The target is a bacterial YkgJ family cysteine cluster protein.

Target sequence: MTRASRVTELPLLVGQLHSKLDAALSSSRARFAQVPTRCQSGCDACCHYPVQATLVEAYCVYRALDPGRMAAVRAYRDAYLARLDERGEPQDEEAEALLAWGLPCPLLEGGRCTAYETRPIACRACHSYSDPALCNQVRANVLRDPGSREVAVQALELAIELEVAVSLPHRTTLLPFLLYALDREPGDSPEAKLSSLSYKLR

Starting nanobody, numbered sequentially along the chain: QVQLVETGGGLVQPGGSLKLSCAASGSIPRINFMGWYRQAPGKQRELVATMNRRGTYTSEDSVKGRFTISRDNAKNTVYLQMNSLKPEDTAVYYCNAIVIDWLVNDYWGQGTQVTVSS

Structure prediction before any mutation:
């Protein structure tokens, strides 16, 4: 009962985490306010490679998501699995990244994120002072905001602490896979689906 | 890459004590969380206790007051002092480490058997 009650508080707690993160990122970026950037609302360059999310963040995205968007999530999974079948199991992190490279985030529609307000830490921390065309290239020399890494790491620590505190298993992987995993669970609500998935992940 | 090696498991009588140790080796910058999970036969793996770098910890209710987690950040080592052991504590105990560096990386040891029996 106590665990179930704390699950219902997750949208608020994750929202508070994201608000603190956004404020810290804004302070970090203010040190470079005079450096020109084209990284702004409406830019979708980094959405052509979906980022990792924590389980609590994926849950918050899922519960706010238009159910019709799940067709795109399933299509992403199918495309990724087809690549895996063609290329075999990746042998290192670079090979794993290349399986997802060039598959647009399934939450992207018409150049805009359909889950912008609930977007995970990785999306919030992504800020570049380079040409946006470099943001989706393998290991391009992208000039990043130097404080964003430390702030993102601290936010990820808090997200994992939250998962532990509400007795959720830790899981961090590509956002579309977490959304798919939640969606296929039985249950009449996102909360029931999270509980079912949590049990299976244990 | 991080490798985790557990030591300290074994056979002990009910009411006894064991201290588990897990050392991380390899090319490691900082480990954000270290802790212990356990899996009894026919059951799912469950959290026993985990601790962040600042010493903040969470533990399962059934072990509170009996098990104490501690951590030596300089040695990248986590310990689990298990007192007042019960047959229900019989399980394979797994060390877990979480490293955060833009990505969250999860590492597991091979496990050490703890058996509480007469």
């Amino acid at each position: 009962m106590t665990r179930a009650s704390r699950v219902t508080e997750l949208p608020l707690l994750v929202g508070q985490l994201h608000s603190k993160l956004d404020a810290a990122l804004s302070s970090s970026r203010a040190r470079f306010a005079q450096v020109p950037t084209r990284c702004q609302s409406g830019c979708d360059a980094c959405c052509h490679y979906p980022v990792q999310a924590t389980l609590v963040e994926a849950y918050c995205v899922y519960r706010a998501l238009d159910p019709g968007r799940m067709a795109a999530v399933r299509a992403y999974r199918d495309a990724y699995l087809a690549r895996l079948d063609e290329r075999g199991e990746p042998q290192d992190e670079e090979a794993e990244a290349l399986l997802a490279w060039g598959l647009p985030c399934p939450l992207l529609e018409g150049g805009r994120c359909t889950a912008y307000e609930t977007r995970p830490i990785a999306c919030r921390a992504c800020h570049s002072y380079s040409d946006p065309a470099l943001c989706n290239q393998v290991r391009a020399n992208v000039l990043r905001d130097p404080g964003s890494r430390e702030v993102a790491v601290q936010a990820l620590e808090l997200a994992i602490e939250l998962e532990v505190a509400v007795s959720l298993p830790h899981r961090t992987t590509l956002l579309p896979f977490l959304l798919y995993a939640l969606d296929r669970e039985p249950g009449d609500s996102p909360e029931a689906k999270l509980s079912s998935l949590s049990y299976k992940l244990r | 890459q991080v490798q985790l090696v557990e030591t300290g498991g074994g056979l002990v009588q009910p009411g006894g004590s064991l201290k588990l140790s897990c050392a991380a080796s390899g090319s490691i910058p900082r480990i954000n969380f270290m802790g212990w999970y356990r899996q009894a036969p026919g059951k799912q793996r469950e959290l026993v206790a985990t601790m962040n770098r600042r010493g903040t910890y969470t533990s399962e209710d059934s072990v509170k007051g009996r098990f104490t987690i501690s951590r030596d950040n300089a040695k990248n080592t986590v310990y689990l002092q298990m007192n007042s052991l019960k047959p229900e504590d019989t399980a394979v105990y797994y060390c877990n480490a979480i490293v955060i560096d833009w990505l969250v990386n999860d590492y597991w040891g091979q496990g050490t058997q703890v058996t509480v029996s007469s």

All structures and binding effects here are computed predictions, not measurements.

The first trial paired N52H with V104N, a large predicted regression from the starting parent. The binder's N52 had hydrogen-bonded to target E161, and its V104 had rested against target L156, I160 and T172. The variant could not be placed reliably. A polar amide probably suited that greasy patch poorly, although either mutation could have been responsible.

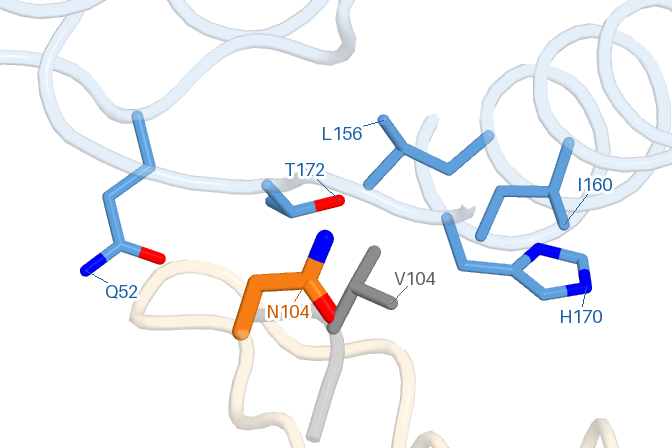
Binder V104N near target L156, I160 and T172, with the old side chain gray, the new one orange and target residues blue. These views use one predicted model apiece and draw its polar contacts as dashes; the discussion ignores those that don't recur across predictions.

When R54Y, I100S and N105G were introduced, the predicted complex was far weaker, with no dependable orientation. The binder gave up R54's salt bridges to target E157 and E161, and the bulk of I100, which had covered target V153, L156, E157 and I160. N105 had only grazed target E93, so the other losses seemed likelier causes.

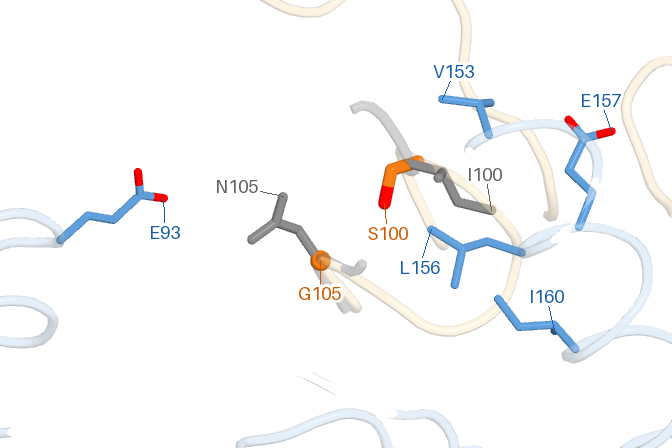
Binder I100S and N105G, overlaid on the parent's pose, near target E93, V153, L156 and I160.

Modeled next were W102F and L103R, which together appeared to enhance binding. In the binder's CDR3 loop, residue 102 moved from target S148 and R149 to A152. R103 kept leucine's contact with target Q52, reached E93 and formed a salt bridge with E96, suggesting that a long, positive side chain suited this acidic spot. This variant became the parent.

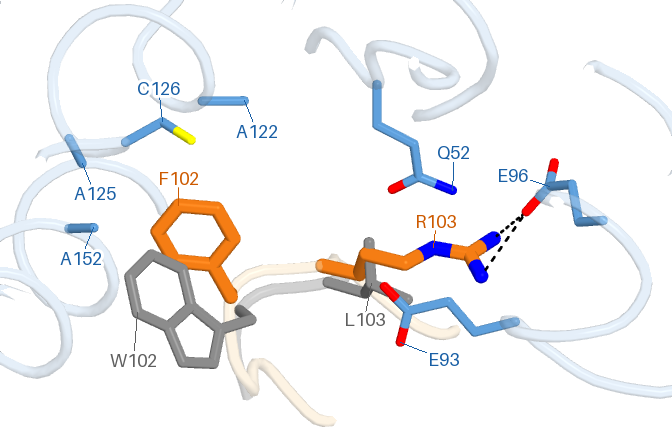
Binder W102F and L103R beside target Q52, E93, E96 and A152.

Versus that parent, F33A was predicted to bind far worse. The CDR1 phenylalanine had lain across target E157, I160 and E161, and with only a methyl group in its place the model found no convincing complex. The ring was probably a central support.

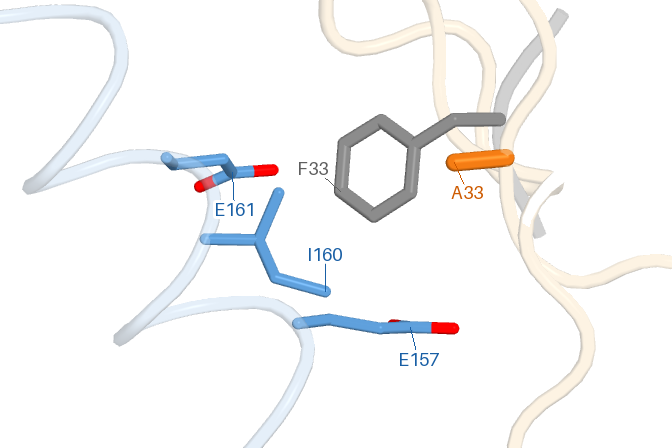
Binder F33A facing target E157, I160 and E161.

Combining F33Y, F102L and V104A also brought a large predicted regression, and the binding mode became uncertain. The binder gained a hydroxyl near target I160, lost the ring beside A152 and had less side chain to cover L156, I160 and T172. Poorer nonpolar contact was a plausible cause, but the mutations could not be separated.

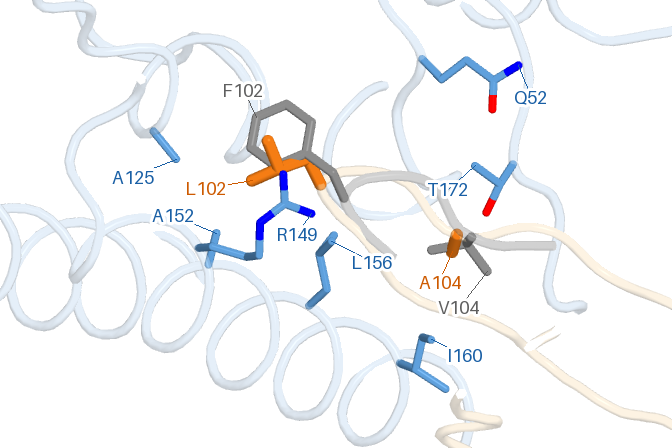
Binder V104A and F102L near target A152, L156, I160 and T172.

With the reversion F102W, the modeled complex was tighter. The larger tryptophan kept target A152 and added R144, S148 and R149, while binder D106 gained a hydrogen bond to target H170. This new parent differed from the start only by L103R, so the earlier gain could be credited to arginine.

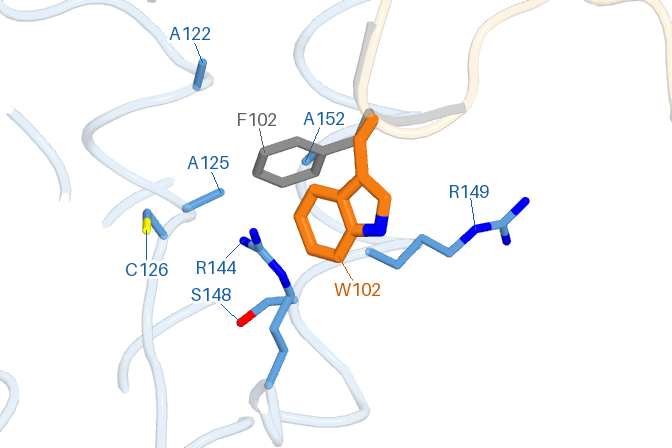
Binder F102W among target R144, S148, R149 and A152.

The next model carried I100Y, which appeared to impair binding severely. Isoleucine had fitted against target V153, L156 and E157, whereas tyrosine lay against R149, A152 and V153. The whole binder shifted, separating its N32 from target E157 and its F33 from E161. The ring was probably too bulky for the original site.

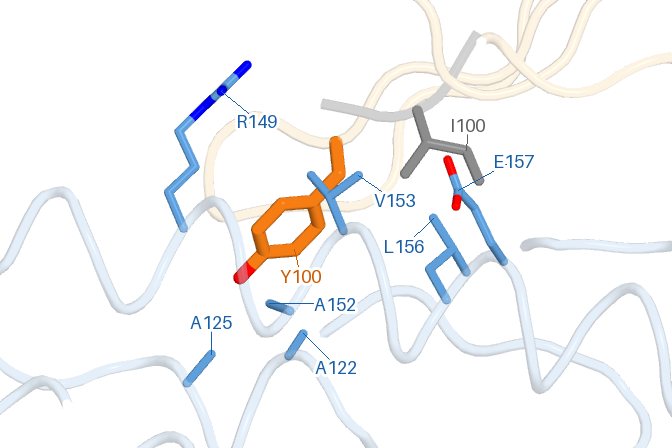
Binder I100Y beside target R149, A152, V153, L156 and E157.

Compared with the parent, a variant with R30G, R53T and R103N was predicted to bind worse. Binder R30 had only brushed target E150, but R53 had formed a salt bridge with E157 that threonine did not replace. N103 hydrogen-bonded to target E93 while losing Q52 and E96. Removing positive charges from an acidic interface plausibly explained the decline.

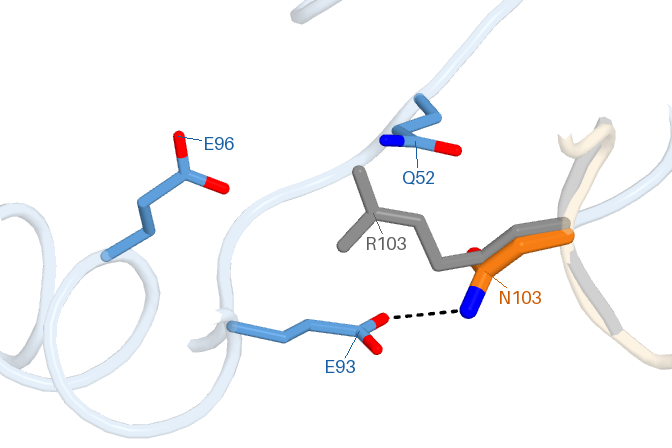
Binder R103N near target Q52, E93 and E96.

On its own, R103H was a predicted regression. Histidine still touched target Q52 but lost E93 and the salt bridge to E96. Shorter and mostly uncharged, it apparently lacked arginine's reach toward the acidic residues, much like the original leucine.

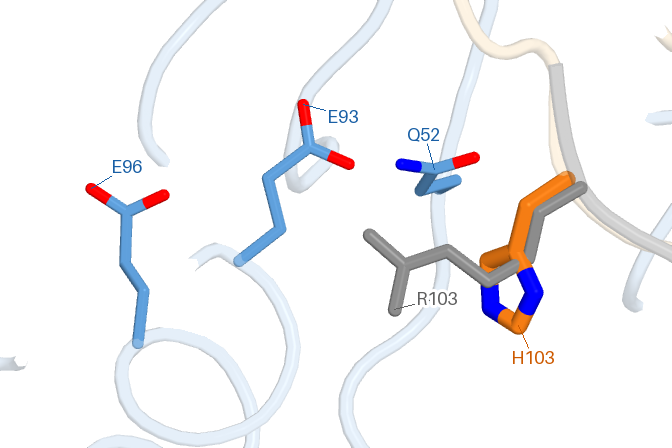
Binder R103H with target Q52, E93 and E96.

When D106N was introduced, predicted binding was essentially no different. The binder's aspartate had hydrogen-bonded to target H170, and asparagine bonded to that residue's backbone instead, so the charge seemed dispensable. Binder R103 also lost its salt bridge to target E96, a hint that this bridge alone did not explain arginine's advantage. The parent was retained.

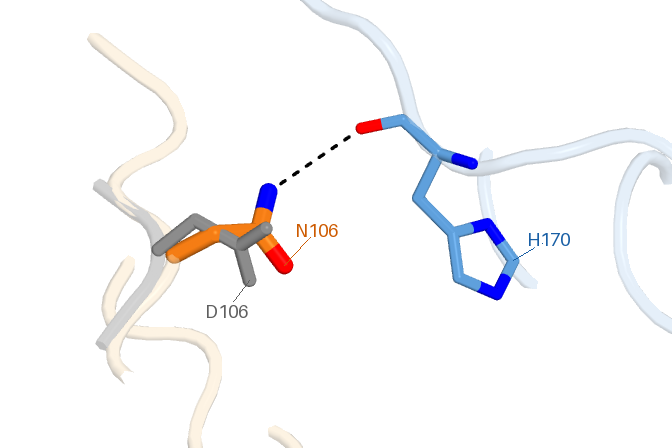
Binder D106N next to target H170.

Modeled together, R54F, V104I and D106N appeared to enhance binding. Binder I104 kept valine's backbone hydrogen bond to target Q52 and its contacts with L156, I160 and T172, perhaps filling the space better. F54 had no lasting contact, and N106 only skimmed target H170 and T172. Salt bridges were reshuffled: binder R53 gained one to target E150, while those from binder 54 to E157 and 103 to E96 disappeared. The contacts did not clearly explain the gain, and all three mutations passed into the new parent.

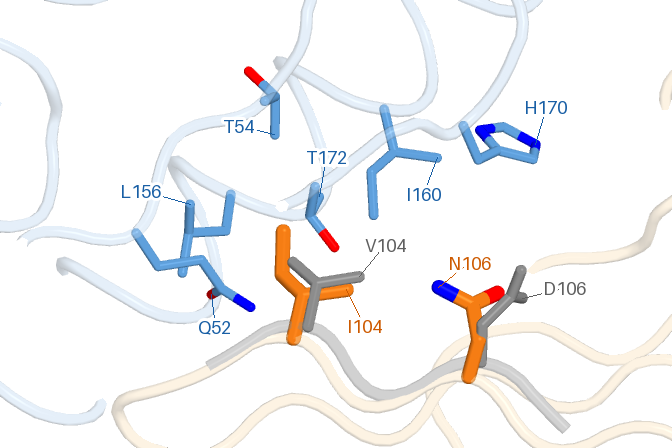
Binder V104I and D106N near target Q52, L156, I160, H170 and T172.

Versus this parent, N32H with R53Y and I104L was predicted to bind far worse. Binder H32 preserved asparagine's hydrogen bond to target E157, but Y53 lost the salt bridges to E150 and E157. L104 left target L156 and I160, lost the Q52 backbone bond and settled against Q52, A53 and T172 as the binder shifted. Lost charge and leucine's different branching may both have mattered.

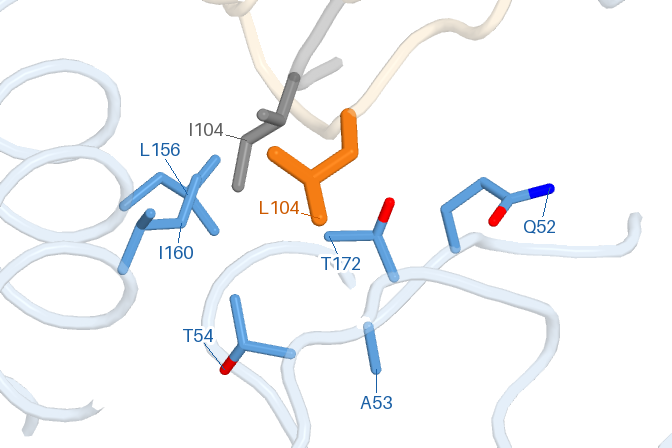
Binder I104L among target Q52, A53, L156, I160 and T172.

The pair R53S and N105P produced a large predicted regression, leaving no trustworthy placement. Serine could not replace binder R53's salt bridges to target E150 and E157. N105 had scarcely met the target, but proline could have distorted the backbone beside binder I104, so the cause remained ambiguous.

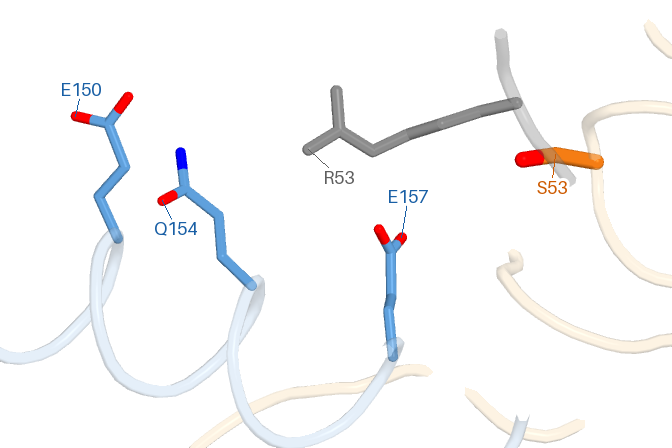
Binder R53S facing target E150, Q154 and E157.

When S59L and I104K were introduced, the predicted complex was far weaker and its geometry unresolved. Binder S59 had made no persistent contact, whereas I104 had sat against target L156, I160 and T172. Burying lysine's charge there seemed the likelier problem.

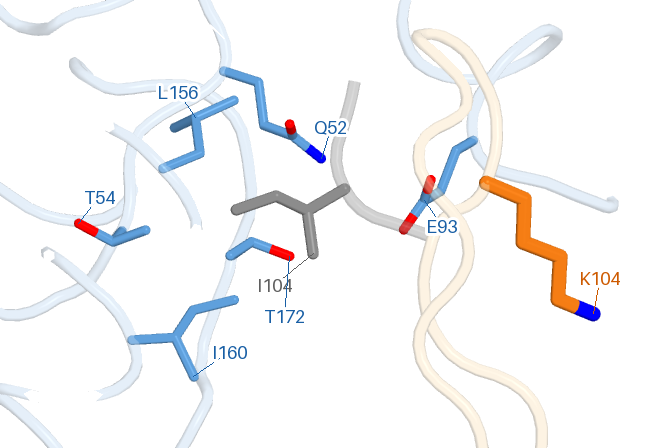
Binder I104K, overlaid on the parent's pose, near target L156, I160 and T172.

Another model combined F33Y, D101N and I104V, and binding appeared impaired. Binder Y33 hydrogen-bonded to target E161 and the backbone of E157, but N101 lost aspartate's salt bridge to target R149. Binder V104 and I98 both lost touch with target I160. The new hydrogen bonds apparently did not make up for the lost charge pairing and looser fit.

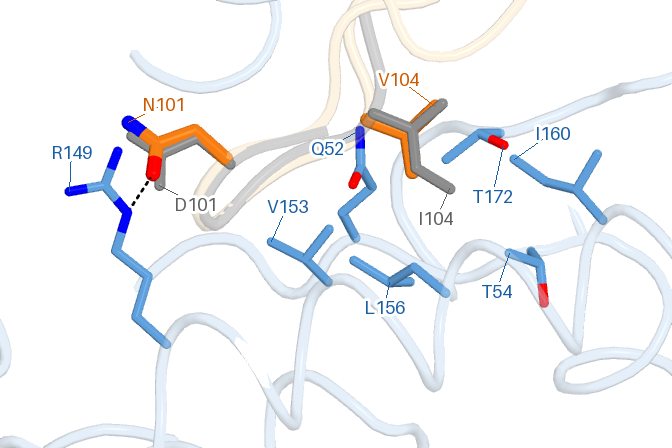
Binder I104V and D101N near target R149, V153, L156, I160 and T172.

The best design overall carried R54F, L103R, V104I and D106N. It was predicted to bind far better than the start, with a confidently modeled interface.

Final sequence: QVQLVETGGGLVQPGGSLKLSCAASGSIPRINFMGWYRQAPGKQRELVATMNRFGTYTSEDSVKGRFTISRDNAKNTVYLQMNSLKPEDTAVYYCNAIVIDWRINNYWGQGTQVTVSS

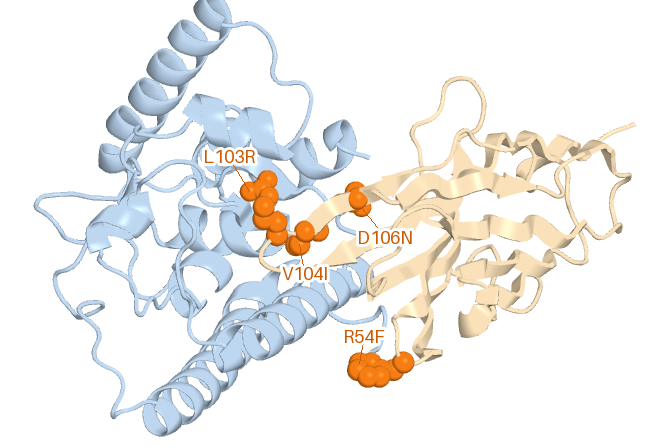
The final complex, with the target pale blue, the binder pale orange and side chains that differ from the start as orange spheres.

For this target, the predictions favor a nonpolar core bordered by complementary charges. At the center, they favor binder F33 over target I160, a compact I100 against V153 and L156, and a beta-branched isoleucine or valine at 104 against L156, I160 and T172, with its backbone bonded to Q52. Tryptophan was preferred to phenylalanine at binder 102, beside target S148 and R149.

Around that core, the best model paired binder R30 and R53 with target E150, R53 also with E157, and binder D101 with target R149, while binder N32 and N52 hydrogen-bonded to target E157 and E161. Arginine was favored at binder 103, although its salt bridge did not persist, and positions 54 and 106 tolerated losing their charges.

The predictions argue against alanine at 33, tyrosine at 100 and histidine at 103. They also discourage small, polar or charged residues at 104 and the loss of R53, though those changes were tested only alongside other mutations.